# Tuning a nanobody against an AlpA family regulator

The target is a bacterial transcriptional regulator of the AlpA family, possibly a single domain of it.

Target sequence: MARTLHFNQSNPIPGTGFLRLAQIVGDVKQEIPPLLPISKTAWYNGVKSGIYPKPIQLNPRTTVYKVEDIKALIERLSSQQA

Starting nanobody (VHH): QVQLQESGGGLVQAGGSLRLSCAASGRTSSIHIMGWFRQAPGKEREFVAAISLRLGVTKYVDSVKGRFTISRDNSKNTVYLEMNSLKPEDTAVYYCGAVKRPLILPSRESDYDYWGQGTQVTVSS

In silico complex, binder last:
Amino acid sequence: MARTLHFNQSNPIPGTGFLRLAQIVGDVKQEIPPLLPISKTAWYNGVKSGIYPKPIQLNPRTTVYKVEDIKALIERLSSQQA
Amino acid sequence: QVQLQESGGGLVQAGGSLRLSCAASGRTSSIHIMGWFRQAPGKEREFVAAISLRLGVTKYVDSVKGRFTISRDNSKNTVYLEMNSLKPEDTAVYYCGAVKRPLILPSRESDYDYWGQGTQVTVSS
């Protein structure tokens, strides 16, 4: 029986909740495709300058971003394209 | 390696509604973005709408905002274009496109890697 792969099957994004940086900018080693095609350095610079959402520190080892903030960012960036 | 098939086109009176479907098959897990373009006779193919398959974020050309809605059903490998309040100027062949690259909702024809064969939408006055 041939198996049909579905959209978003290997890297689902929850409707609410939190994302790690690797889920935003991607990680080749973990086979995580990016949501935003920029480097990790560019992401951090954008957070520092205020154009990207600020992180939430859940504990000393775990930094996350709200899914809603990432959706709003993508929506804003997409509306600025010609 | 990805095949796209549009359906749902037809003839409708101005002010009417149609729902287009685009079913994807093949290596669909590699697709990040799907979108709709249209081409009227004698014109270039123009962007209509796009959707992020992972996030559900959408983008529309200004002329269809408030009238058209793009949506996805990832479990069926399908995207839809719900078209309401149709006008004669919406008459065109509608094409479904897909993007393998992780782009931010691209609107240029050259950004899309795969295309369907198109479905005709005709809006009579």

Numbering is sequential along each chain and follows no antibody scheme. The site on the target spans an N-terminal loop around F7, a hydrophobic loop from P33 to P37, and a helix bearing K71, I74, E75, L77 and S78, followed by a short tail. The nanobody surrounds target F7 with framework, CDR1 and CDR2 residues, while CDR2 and CDR3 reach the hydrophobic loop and the helix.

All structures and binding effects described here are computed predictions rather than measurements. Each variant makes one change to the nanobody and is compared with the reference, the best design so far, which is initially the starting sequence.

## I104L

In CDR3, I104 rests against target L36, L77 and S78, and its backbone hydrogen-bonds to Q81. The change to leucine is expected to enhance affinity, so this variant becomes the reference.

L104 touches target L36, I74, L77 and Q81, and the backbone of binder L105 gains a hydrogen bond to target S78. Moving the side-chain branch away from the backbone may let the loop settle better against the helix.

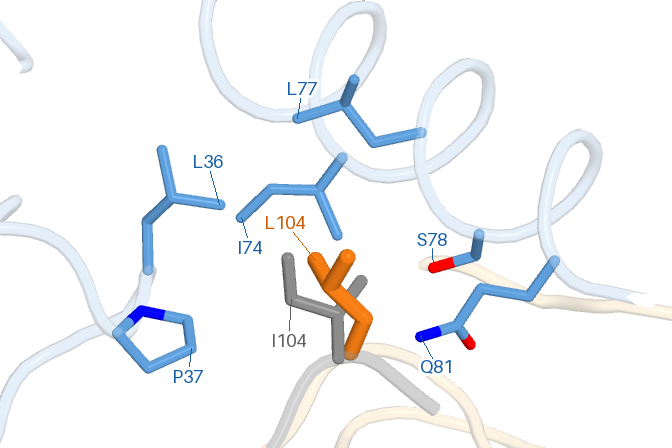
I104L, with the old side chain in gray, the new one in orange, and target residues including L36, I74, L77 and Q81 in blue. Each close-up shows one of several predicted models, with close polar atoms joined by dashes; the discussion ignores those that don't recur across predictions.

## S52L

Leucine replaces S52, a CDR2 residue with no consistent target contact. The modelled interaction gets stronger, and S52L joins I104L in the reference.

L52 reaches target I74, which binder L55 and L104 now cease to touch. Binder L104 also moves from target L36 to P37, and binder H32 meets target L35. The leucine probably fills hydrophobic space that serine leaves open.

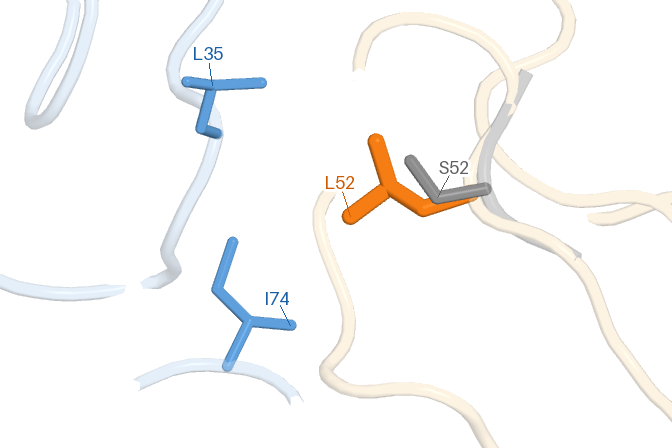
S52L beside target L35 and I74.

## R54I

R54 in CDR2 lies against target N8, I13 and L35 and hydrogen-bonds to the backbone of P33 and P34. With isoleucine here, the variant scores below the reference and is dropped.

I54 touches target N8, N11 and I13 but loses the hydrogen bonds, and target L35 loses contact with both this position and binder H32. Arginine's length and hydrogen-bond donors appear to secure the target loop.

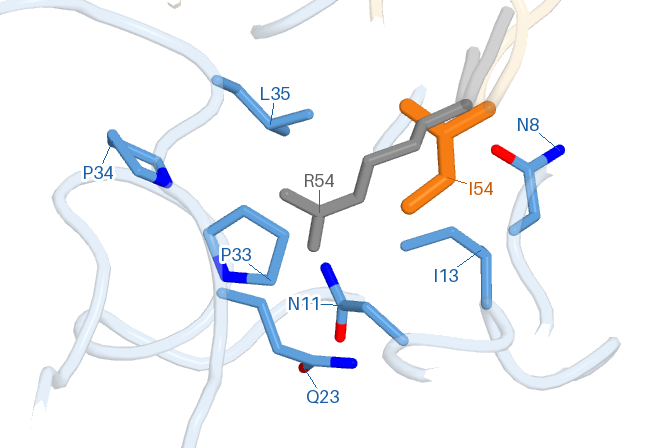
R54I among target N8, N11, I13, P33, P34 and L35.

## V57I

This change adds one carbon to V57, which sits in CDR2 against target K71, I74 and E75. The variant is far inferior by the score, so valine stays.

I57 touches the same residues, while packing against target S78 passes from binder K59 to L104. Crowding is possible, but the contacts do not explain so large a loss.

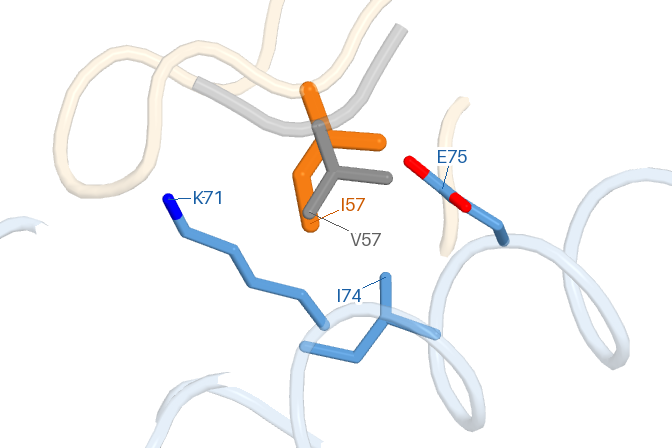
V57I against target K71, I74 and E75.

## L105N

L105 in CDR3 leans on target S78 and hydrogen-bonds to it through its own backbone. Asparagine is expected to reduce affinity and is not kept.

N105 only grazes target S78, and the hydrogen bond disappears, although binder P102 gains contact with target L36 and P37. Leucine may help position the backbone for that bond.

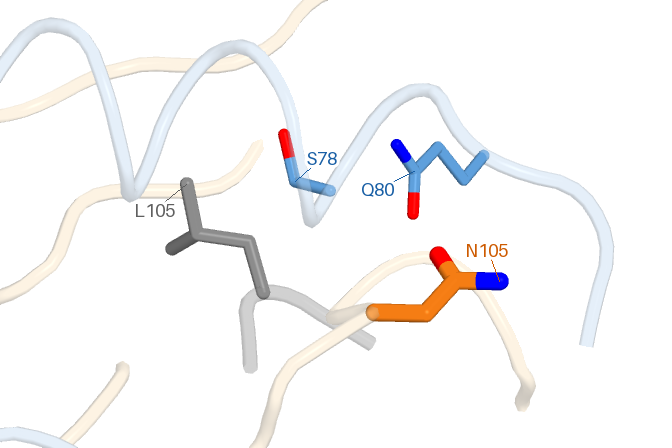
L105N near target S78 and Q80.

## L105F

The same leucine, in contact with target S78, now becomes phenylalanine. The modelled interaction gets much weaker, and the reference stands.

F105 reaches target I74 as well as S78, yet the backbone hydrogen bond is again lost. Binder S29, K59 and L104 also lose packing against target L5, S78 and P37, respectively. Shape seems to matter here as well as hydrophobicity.

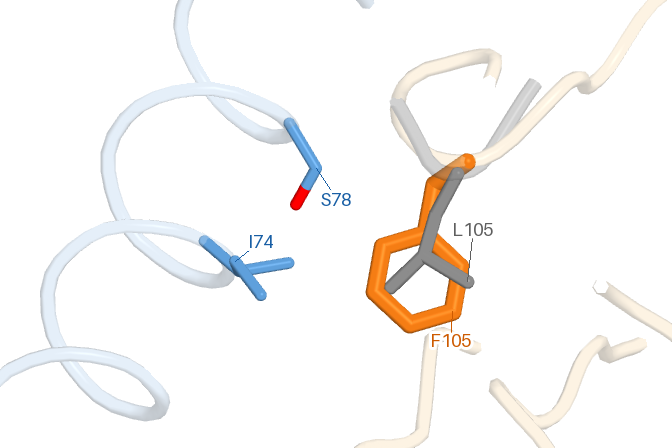
L105F with target I74 and S78.

## L52Y

Tyrosine takes the place of L52, which touches target I74. This variant scores far below the reference and is set aside.

Y52 lies against target L35 instead and hydrogen-bonds to its backbone. Among other shifts, binder H32 loses target L35, and binder R54 loses its bond to target P33. The new hydrogen bond apparently cannot repay the disturbance to its neighbours.

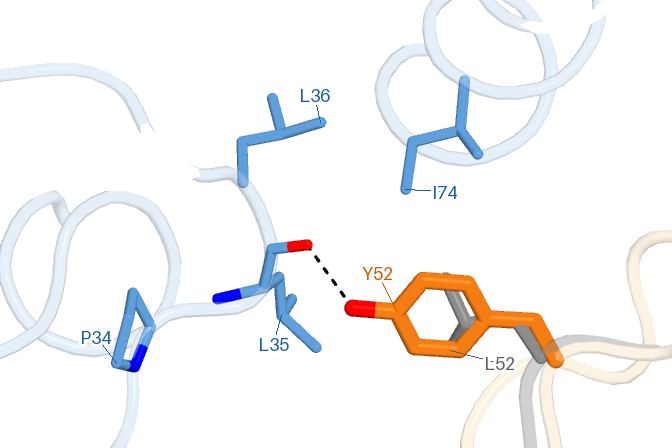
L52Y amid target P34, L35, L36 and I74.

## S107I

S107 in CDR3 has no persistent target partner in the reference. Changing it to isoleucine leaves predicted affinity about the same, so serine remains.

I107 just brushes target A82, and binder L104 loses target P37. At this edge of the interface, a hydrophobic side chain probably finds little to bury against.

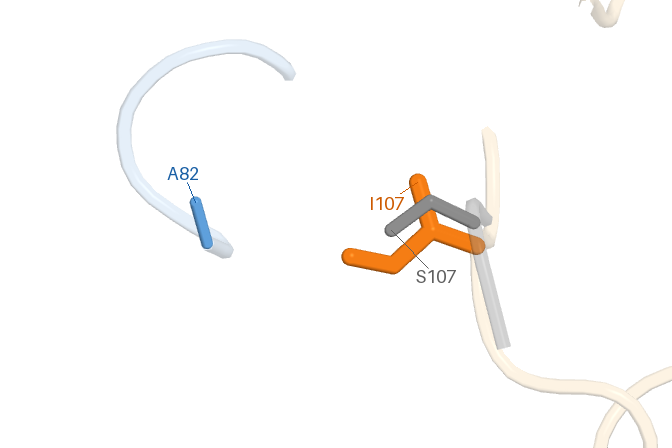
S107I near target A82.

## K59F

K59 in CDR2 touches target S78 and hydrogen-bonds to its backbone. Phenylalanine is expected to reduce affinity sharply, and the change is discarded.

The ring still meets target S78 but cannot donate a hydrogen bond. CDR3 gains contacts, while binder S29, H32 and V57 each lose one. The missing lysine bond is a likely cause, since carbonyls at a helix's C-terminal end suit a positively charged donor.

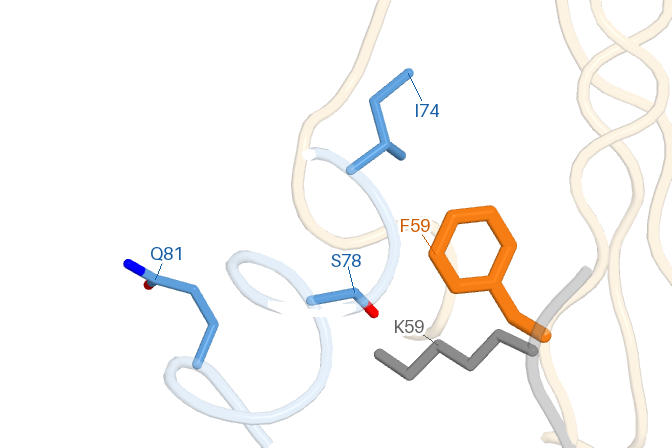
K59F alongside target I74, S78 and Q81.

## L52F

Phenylalanine replaces L52, the leucine resting on target I74. By the score the variant is inferior, so leucine is retained.

Like tyrosine, F52 contacts target L35 instead of I74, though at a smaller cost. Both results suggest that an aromatic ring fits poorly where leucine meets the helix.

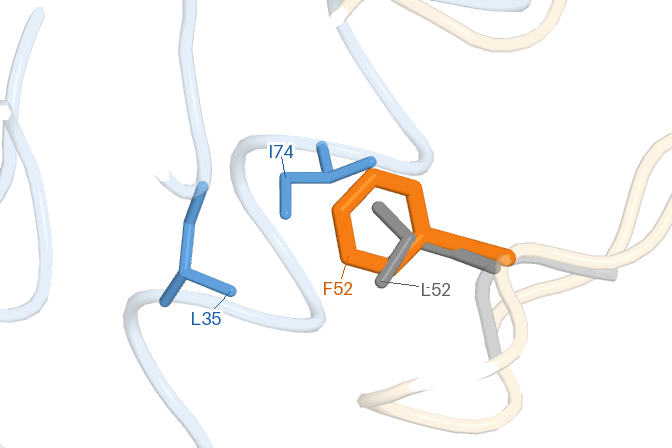
L52F with target L35 and I74.

## K59I

K59, with its packing and hydrogen bond at target S78, is changed to isoleucine. The modelled interaction becomes far weaker, and lysine stays.

No reliable bound structure emerges, so the new contacts are unknown. Isoleucine, like phenylalanine, lacks a side-chain donor, which is consistent with the lysine bond mattering.

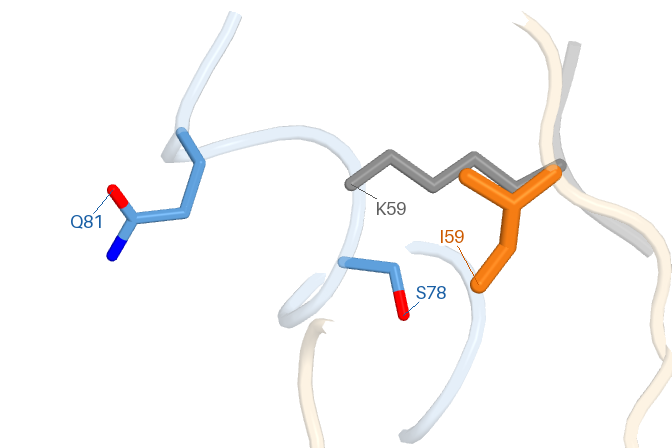
K59I shown with target S78 and Q81.

## V57Y

Tyrosine replaces V57 against target K71, I74 and E75. The variant falls far below the reference in score and is not carried forward.

Its placement is too uncertain for contacts to be read. Together with V57I, the result suggests little room for anything larger than valine.

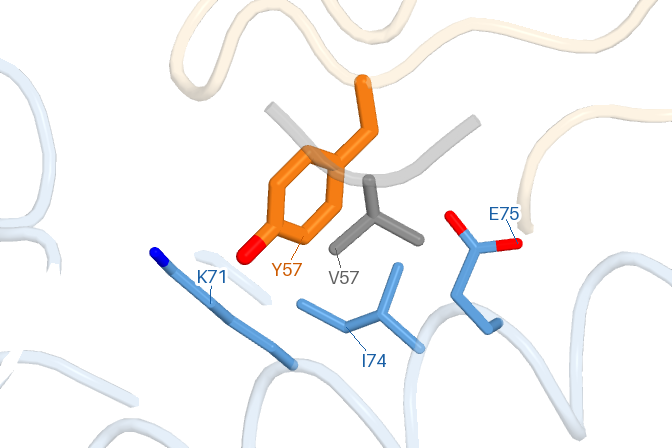
V57Y shown with target K71, I74 and E75.

## L53V

L53 in CDR2 is one of the residues around target F7. Shortening it to valine gives about the same score, leaving the reference unchanged.

V53 still touches target F7, so a smaller hydrophobic side chain seems sufficient.

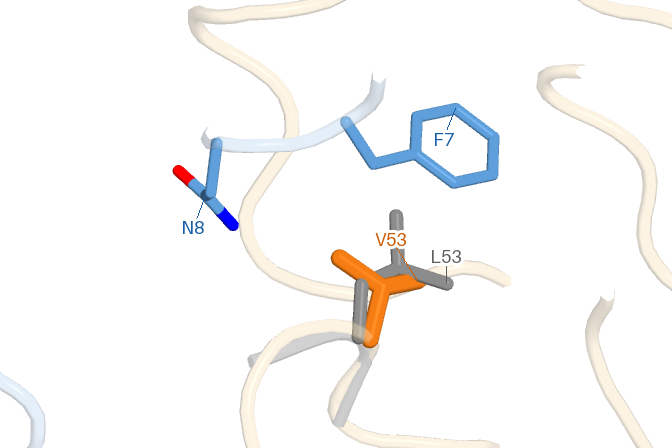
L53V next to target F7 and N8.

## I31T

In the reference, I31 of CDR1 also contacts target F7. With threonine, the modelled interaction is essentially unchanged, and isoleucine is kept.

T31 maintains the contact, although binder V57 loses target I74. Threonine's similar branching and its methyl group may preserve enough packing.

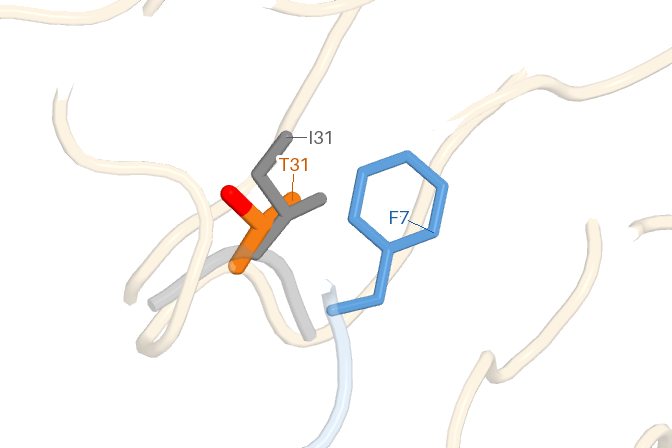
I31T beside target F7.

## I31K

Lysine now replaces I31 at its contact with target F7. This change is expected to reduce affinity and is dropped.

K31 finds no lasting partner, and the nanobody shifts on the target. Binder A24 and T28 lose target F7, and T28 loses its hydrogen bond to target L5, while binder R54 gains one to target Q23. A long, charged side chain seems to disrupt a cluster that tolerates small, neutral threonine.

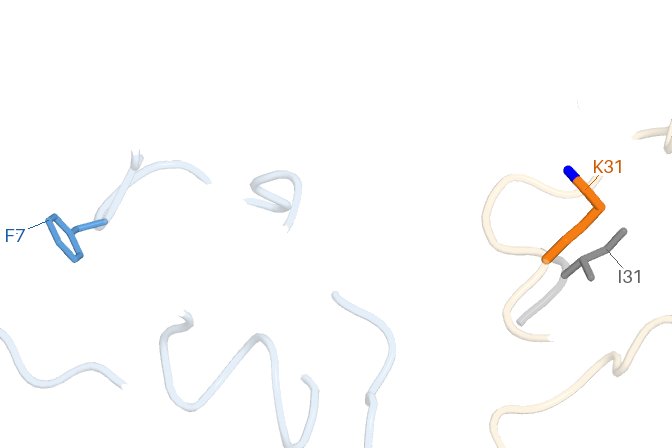
I31K beside target F7.

## H32L

H32 in CDR1 touches target L35 in the reference. The leucine variant is superior by the score and becomes the reference, retaining I104L and S52L.

L32 lies against target P33. Binder L104 gains contact with target S78, while binder S29 loses target L5. Leucine may suit the nonpolar proline ring better than the more polar histidine does.

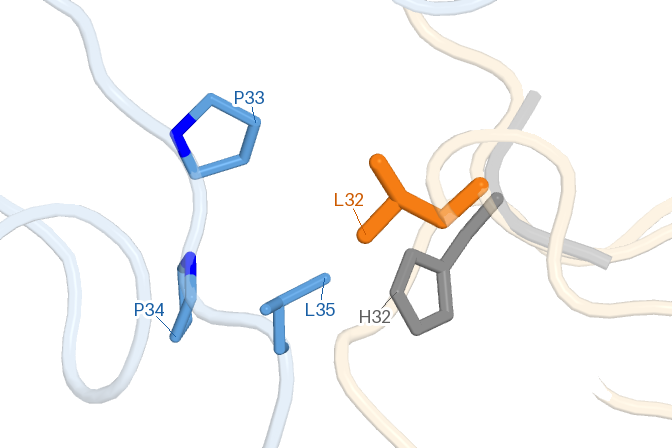
H32L by target P33, P34 and L35.

## P106I

P106 in CDR3 makes only glancing contact with target Q81. With isoleucine there, the modelled interaction gets much weaker, so proline stays.

I106 is equally marginal, but binder L104 and L105 lose their packing against target S78, and binder V57 loses target I74. Proline's rigid ring probably holds CDR3 in a shape that presents its neighbours to the helix.

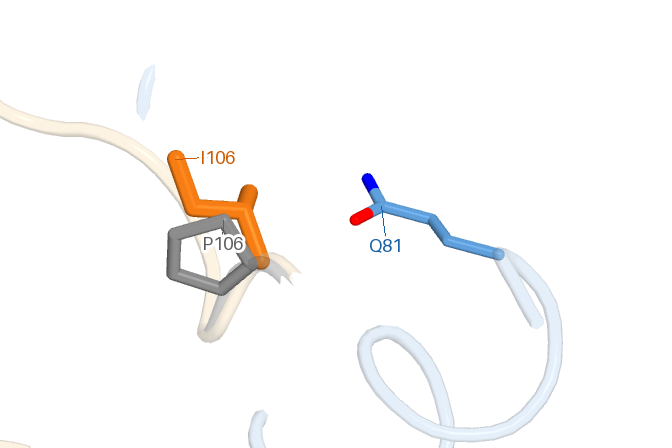
P106I near target Q81.

## The resulting design: H32L, S52L and I104L

The best design carries these three changes and scores far above the start. Its interface is predicted with moderate confidence.

Final sequence: QVQLQESGGGLVQAGGSLRLSCAASGRTSSILIMGWFRQAPGKEREFVAAILLRLGVTKYVDSVKGRFTISRDNSKNTVYLEMNSLKPEDTAVYYCGAVKRPLLLPSRESDYDYWGQGTQVTVSS

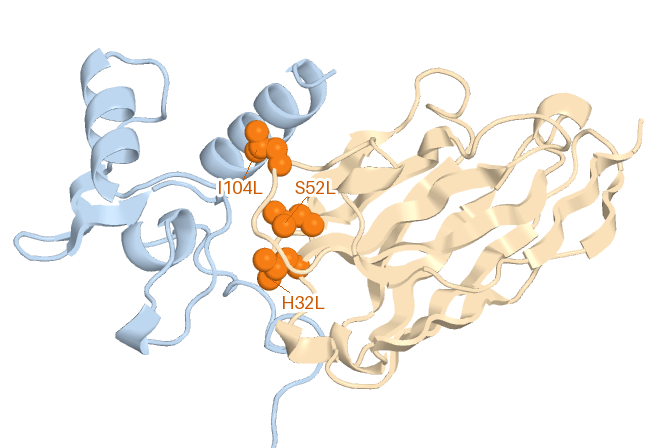
The final complex, with the target pale blue, the nanobody pale orange, and the side chains from H32L, S52L and I104L as orange spheres.

## What this target wants from a binder

The predictions favor a largely hydrophobic enclosure for target F7, built from binder A24, T28, I31, M34, L53, N74 and N77. It tolerates valine at position 53 and threonine at 31, but lysine at 31 is disfavored.

Along the target's hydrophobic loop and helix, they favor medium-sized aliphatic side chains: binder L32 on target P33, binder L52 on target I74, and binder L104 and L105 around target L77 and S78. Position 57 does best with compact valine, and position 106 with proline, probably for loop shape. Binder R54 and K59 supply long, positively charged donors to the target backbone at P33 and S78.

The models argue against aromatic rings at binder positions 52, 57, 59 and 105, even modest extra bulk at 57, asparagine at 105, and hydrophobic replacements for R54 or K59.